How does a binder grip a helical surface where greasy side chains lie among acidic ones? It has to cover the nonpolar groups without stranding charges away from water. Here the surface belongs to a PadR family transcriptional regulator from Bacillota, and the binder is a nanobody.

Target sequence: MDGHDARKPNAPCVQGRMAKFMEPCLLLLLRGQRSHGYELMERLGDLGFEGTSSDMATLYRTLRQLEDDGMVLSEWEEGSQGPKKRVYELTEDGLILLENWALVIKENRDRLARFLVKYEQ

Starting nanobody: DVQLVESGGGLVHPGGSLRLSCAASGRNLRLFVMGWFRQAPGKDREFVAAIIGSRDRTYYADSVQGRFTISRDNDKNSVYLQMNSLKPEDTAVYYCAASLTSEGYSDAEEYVYWGRGTQVTVSS

Predicted structure:
Amino acid sequence: MDGHDARKPNAPCVQGRMAKFMEPCLLLLLRGQRSHGYELMERLGDLGFEGTSSDMATLYRTLRQLEDDGMVLSEWEEGSQGPKKRVYELTEDGLILLENWALVIKENRDRLARFLVKYEQ
Amino acid sequence: DVQLVESGGGLVHPGGSLRLSCAASGRNLRLFVMGWFRQAPGKDREFVAAIIGSRDRTYYADSVQGRFTISRDNDKNSVYLQMNSLKPEDTAVYYCAASLTSEGYSDAEEYVYWGRGTQVTVSS
Repeated sequence: MDGHDARKPNAPCVQGRMAKFMEPCLLLLLRGQRSHGYELMERLGDLGFEGTSSDMATLYRTLRQLEDDGMVLSEWEEGSQGPKKRVYELTEDGLILLENWALVIKENRDRLARFLVKYEQ
Repeated sequence: DVQLVESGGGLVHPGGSLRLSCAASGRNLRLFVMGWFRQAPGKDREFVAAIIGSRDRTYYADSVQGRFTISRDNDKNSVYLQMNSLKPEDTAVYYCAASLTSEGYSDAEEYVYWGRGTQVTVSS
């Protein structure tokens, strides 16, 4: 995958789910902590996003969408003398969106848990 | 917990208008992506319109662009679909749905809450 190859491997839906899961994870990482994009990529790895399909372009595209929707704000880092870096932070609406994601994720967790109970019977 | 209830469907002549309403309960859906889908007999469910984000950006299927208008009233936790210049091919069951993901606003599988639907019939 050269980062933009639309011939994605027909890898299990796990890869697709990780891409859709990036948004709520970014919201979670920004709760109470401002971060640069590259820091967010590393911290996503700590949450289990160590996949070969993740890249910085997808991350920045997601952050731009969140900013366009009013969920995230960004600004250039103050006092920087080298290449300037954007710092991102969660807005009040972004926190509400994160809470909505948490509720939906809990509903899905409960559905999957019911599946496993039946499987193990 | 979250319930979506559509209303306002009915029988109308070609060229007529209808206004669909979708009342949400159980949770405020202000920051959800709200969408309308429709399904005619024997056909796949198709995207009609979506309203997205705190700025209420709107998107429409090509087949309804210029004739249909989606809107919402966050105080009433409701979404509306104004349908003008109705055609027989608009005949379908119309569903209200909610999603958290703006990127897939036209993909029904991205929607996590669904209403039961309301019938719209456009008969010549």

All structures and outcomes are computed rather than measured, with each effect judged by comparing how predicted interfaces score. Numbering is sequential along each chain, not by an antibody scheme. Mutations are always in the nanobody and are made on the running best, initially the starting sequence.

Q: Leu100 in CDR3 rests against target Asn100, Trp101 and Val104. What does L100F do?

A: It scores far below the running best and is dropped. No reliable pose emerges, but a rigid aromatic ring may be too bulky for a space that suits leucine.

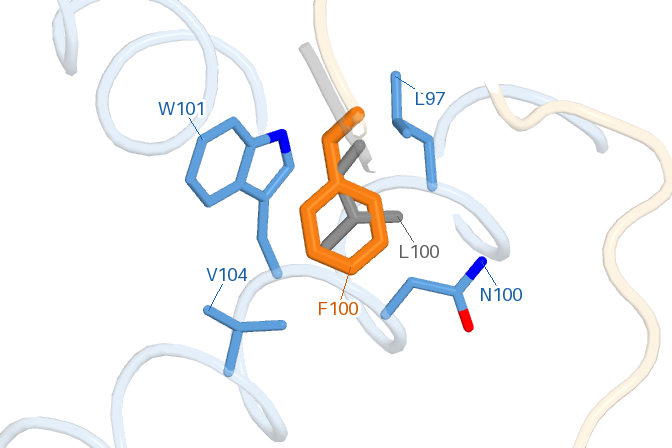
L100F, with the old side chain gray, the new one orange, and target Leu97, Asn100, Trp101 and Val104 blue. Each close-up shows one of several predicted models, with close polar atoms joined by dashes; a bond that most other predictions lack is treated as absent in the text.

Q: Leu31 in CDR1 contacts target Met71, Asp93 and Ile96, while Ser54 in CDR2 hydrogen-bonds to the backbone of target Asp69. How does L31A+S54I fare?

A: The calculation disfavors it, and its placement is uncertain. Either lost nonpolar contact or a lost hydroxyl could be responsible.

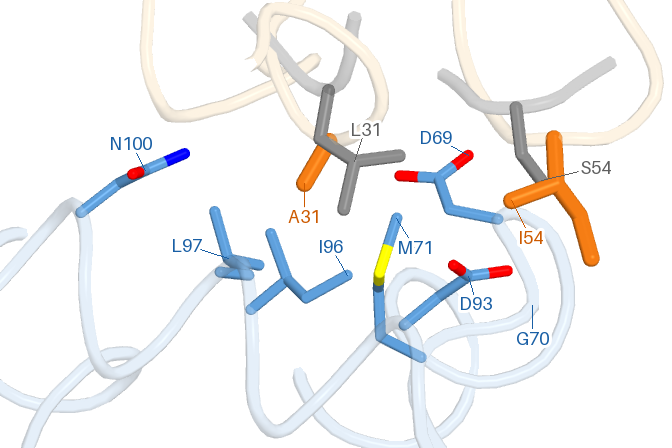
L31A+S54I with target Asp69, Met71, Asp93 and Ile96.

Q: In CDR3, Thr101 grazes target Trp101, and Glu110 forms a salt bridge with target Lys20. What follows from T101V+E110D?

A: The pair is predicted to be neutral and is not kept. In a shifted pose, Val101 meets target Leu97, Asn100 and Trp101, while the shorter Asp110 loses the bridge and CDR1 contacts rearrange. Gains and losses may cancel.

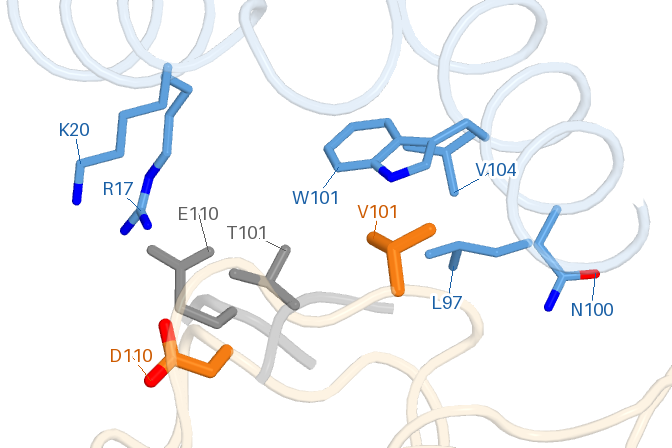
T101V+E110D with target Lys20, Leu97, Asn100 and Trp101.

Q: Val112 in CDR3 leans on target Val104. What happens with V112T?

A: This design is expected to be a much weaker binder and has no dependable pose. Threonine is shaped like valine, so the likely cost is a hydroxyl at a nonpolar contact.

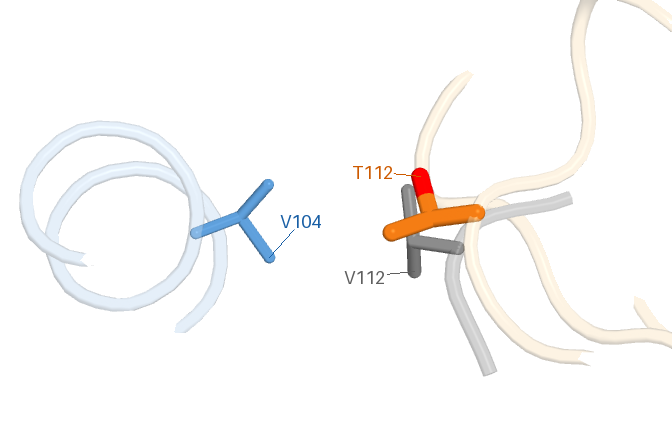
V112T with target Val104.

Q: Arg57 in CDR2 forms a salt bridge with target Asp69. How does R57T compare?

A: It scores about level with the running best, which stays. Thr57 makes no lasting contact, suggesting that this bridge adds little.

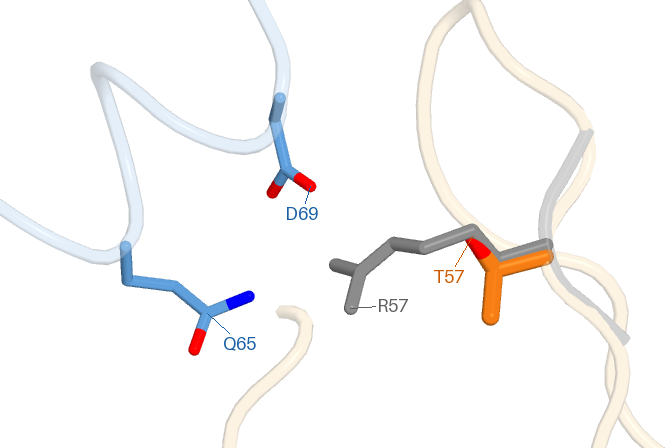
R57T with target Gln65 and Asp69.

Q: Leu31 sits against target Met71, Asp93 and Ile96, and Thr101 brushes target Trp101. What about L31F+T101V?

A: It is computed to be strongly unfavorable, with no trustworthy pose. Val101 appeared earlier in a neutral pair, so suspicion falls on the bulk of Phe31, though neither mutation is isolated.

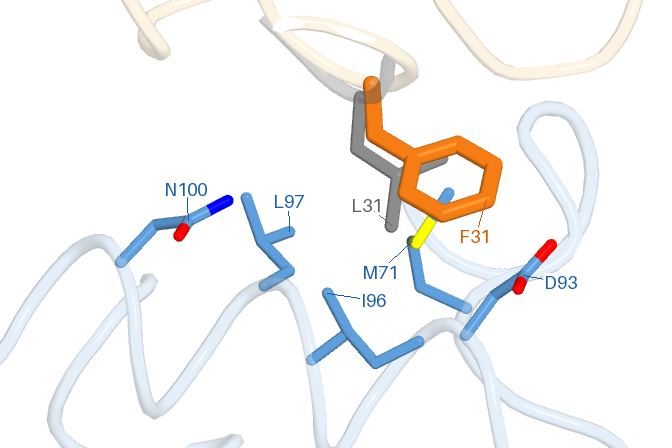
L31F laid onto the earlier design's pose, with target Met71, Asp93 and Ile96.

Q: Beside Leu31 and its patch, Phe32 in CDR1 lies against target Asn100. What does L31D+F32N do?

A: It is predicted to be highly deleterious, and the nanobody cannot be placed with confidence. Two hydrophobic side chains vanish and a carboxylate would approach target Asp93, any of which could hurt.

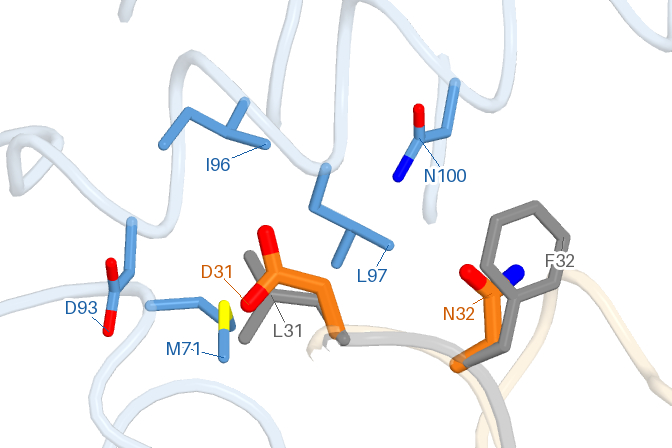
L31D+F32N laid onto the earlier design's pose, with target Met71, Asp93, Ile96 and Asn100.

Q: Ile52 in CDR2 has no consistent partner on the target. How does I52K fare?

A: It scores above the running best and takes its place. The pose shifts, and Lys52 takes over from nanobody Arg57 in a salt bridge to target Asp69. A long, positive side chain probably suits this acidic helix end.

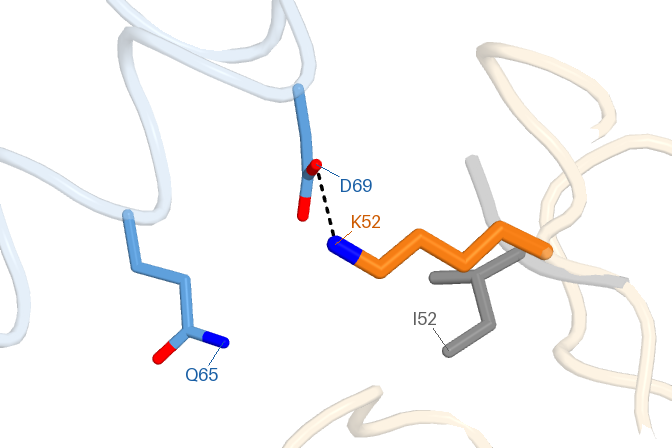
I52K with target Gln65 and Asp69.

Q: Leu31 now touches target Leu97 as well as Met71, Asp93 and Ile96, while Ala108 in CDR3 makes no regular contact. What comes of L31G+A108S?

A: The calculation strongly disfavors it. Gly31 only skims the target, Ser108 finds no partner, and the shifted pose loses the bridge from nanobody Arg27 to target Glu107. The missing leucine is the likelier cause.

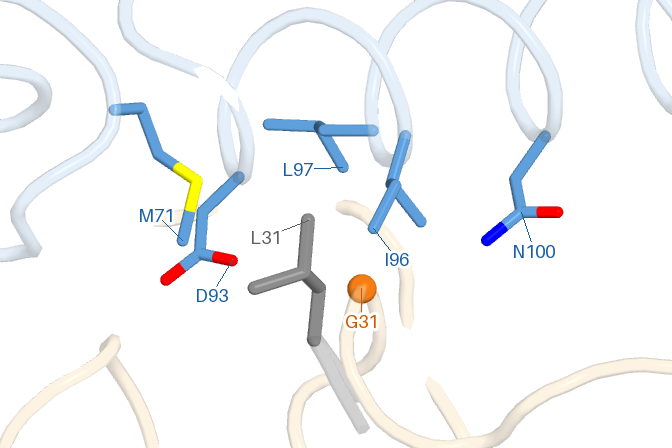
L31G with target Met71, Asp93, Ile96 and Leu97.

Q: Leu31 covers that same patch, and Glu103 in CDR3 forms a salt bridge with target Arg61. How does L31A+E103D compare?

A: It scores far below the running best. Ala31 still reaches target Met71, Ile96 and Leu97, but Asp103 loses the bridge, and hydrogen bonds to target Gln65 and Asp68 disappear. Either shortened side chain could be at fault on this evidence.

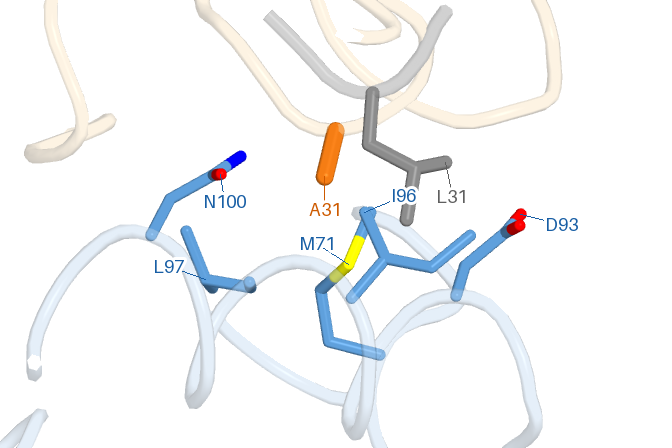
L31A with target Met71, Asp93, Ile96 and Leu97.

Q: Ser54 hydrogen-bonds to the backbone of target Asp69. What does S54G do?

A: The mutation is predicted to be neutral and is not kept. Gly54 makes only glancing contact, but nanobody Arg57 engages target Asp68 and Asp69, perhaps offsetting hydrogen bonds lost at nanobody positions 54 and 102.

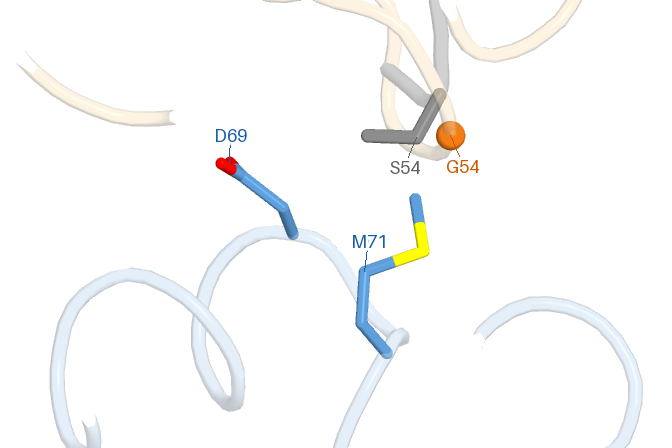
S54G with target Asp69 and Met71.

Q: In CDR3, Ser102 hydrogen-bonds to target Gln65 and Asp69, while Tyr113 lies on target Val104 and hydrogen-bonds to target Glu107. What follows from S102A+Y113T?

A: A much weaker binder is expected, and no clear pose forms. Alanine lacks the hydroxyl and threonine lacks tyrosine's reach, so both may contribute.

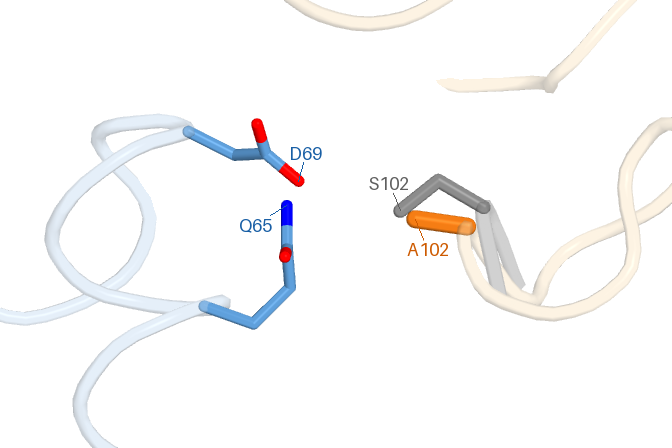
S102A with target Gln65 and Asp69.

Q: Lys52 pairs with target Asp69, and Ser106 in CDR3 has no stable contact. What about K52I+S106D?

A: It is computed to be very unfavorable. Neither new residue engages the target, and nanobody Arg27 loses its salt bridge. Giving up Lys52 probably hurts, and Asp106 may add repulsion from the acidic surface.

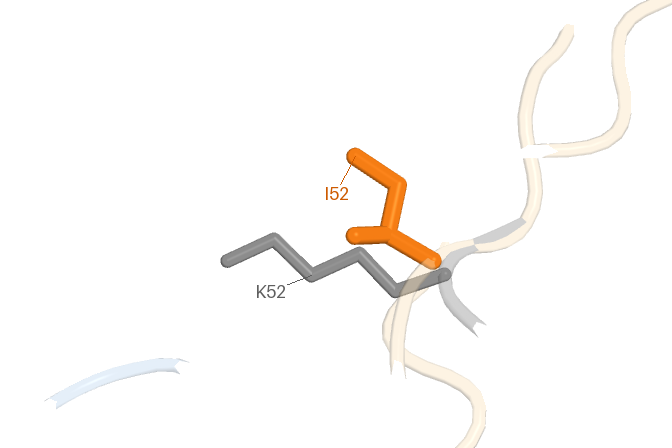
K52I, with the old binder laid onto the new pose.

Q: Arg27 in CDR1 touches target Leu103 and pairs with target Glu107, while Val112 contacts target Val104. How does R27E+V112K fare?

A: This pair is predicted to be severely deleterious and yields no reliable pose. Plausible causes are Glu27 facing a like charge and Lys112 bringing charge to a nonpolar contact.

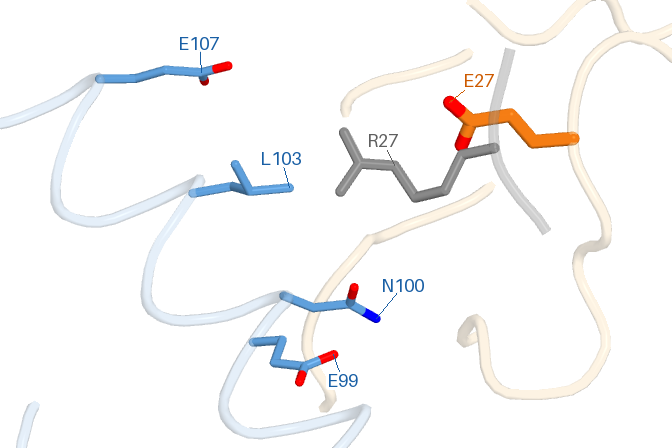
R27E with target Leu103 and Glu107.

Q: Leu31 occupies the patch around target Met71 and Ile96, and Ser102 bonds to target Gln65 and Asp69. What does L31Y+S102L do?

A: It scores far below the running best, with its placement unresolved. Tyrosine may crowd the patch, and leucine cannot supply serine's side-chain hydrogen bonds.

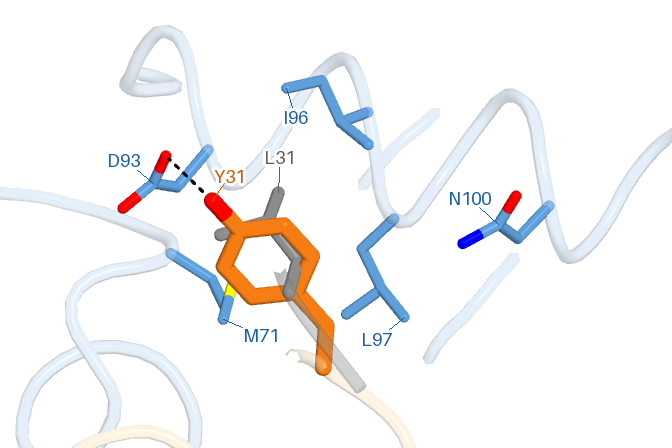
L31Y with target Met71, Asp93, Ile96 and Leu97.

Q: Glu103 pairs with target Arg61. What happens with E103D alone?

A: It is computed to be neutral, so the running best stays. Asp103 loses the bridge at little apparent cost, which points to L31A as the main liability in L31A+E103D.

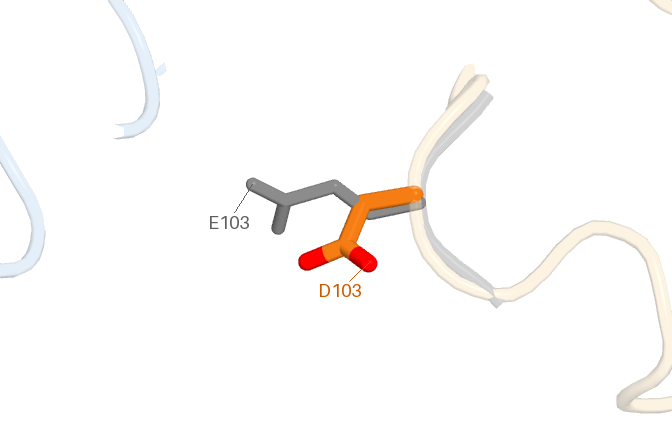
E103D, with the old binder laid onto the new pose.

Q: Phe32 rests on target Asn100. How does F32G compare?

A: It is disfavored by the calculation. Gly32 loses the contact, and the shifted pose breaks the salt bridges of nanobody Arg27 and Lys52, although other contacts form. The ring may help set the nanobody's orientation.

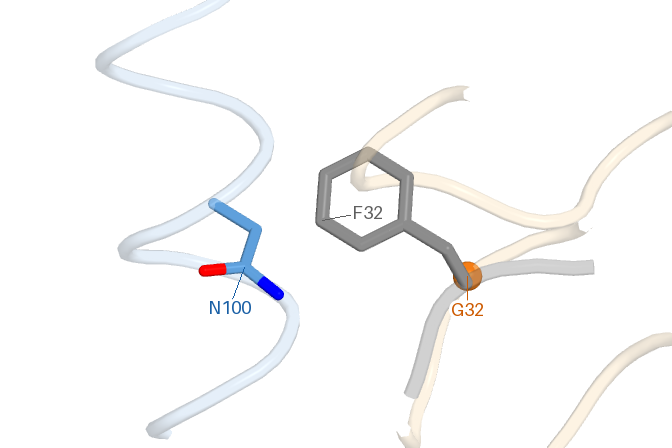
F32G with target Asn100.

Q: Phe32 contacts target Asn100, and Ser54 bonds to the backbone of target Asp69. What comes of F32Y+S54G?

A: The pair is predicted to be beneficial and becomes the running best. Tyr32 stays on target Asn100, while Gly54 gives up the hydrogen bond. Nanobody Lys52 settles against target Asp69, Arg57 pairs with target Asp68, and Ser102 trades its bond to target Asp69 for one from its backbone to target Glu23. Since S54G alone is neutral, tyrosine probably supplies the gain, by itself or with glycine, though its own contacts do not explain why.

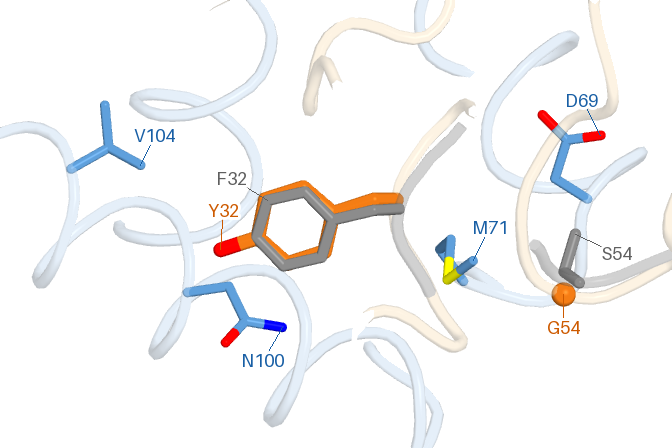
F32Y+S54G with target Asp69, Met71, Asn100 and Val104.

The best design overall carries F32Y+I52K+S54G. It scores far above the start, and its interface is predicted with moderate confidence.

Final nanobody: DVQLVESGGGLVHPGGSLRLSCAASGRNLRLYVMGWFRQAPGKDREFVAAIKGGRDRTYYADSVQGRFTISRDNDKNSVYLQMNSLKPEDTAVYYCAASLTSEGYSDAEEYVYWGRGTQVTVSS

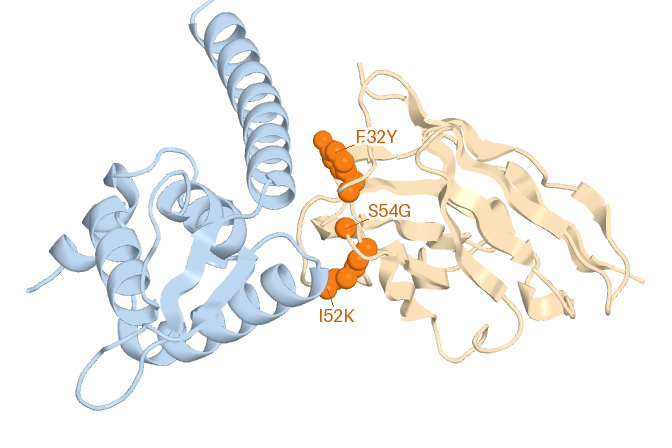
The final complex, with the target pale blue, the nanobody pale orange, and side chains that differ from the start as orange spheres.

The predictions favor medium-sized aliphatic side chains at the center of the interface: Leu31 against target Met71, Ile96 and Leu97, and Leu100 against target Trp101 and Val104. They also favor an aromatic ring at nanobody position 32 over target Asn100, best as tyrosine alongside Gly54.

Around that center they favor positive charge facing target acids, most clearly Lys52 at target Asp69. Nanobody Arg27, Ser102 and Tyr113 look worth keeping, though each is changed only in a pair. The salt bridges from nanobody Arg57 and Glu103 appear dispensable where tested.

The calculations argue against shrinking, enlarging or charging Leu31, although that evidence comes from paired mutations. They also disfavor phenylalanine at nanobody position 100, glycine at 32, and polar replacements for Val112, even though that valine is not among the final design's main contacts.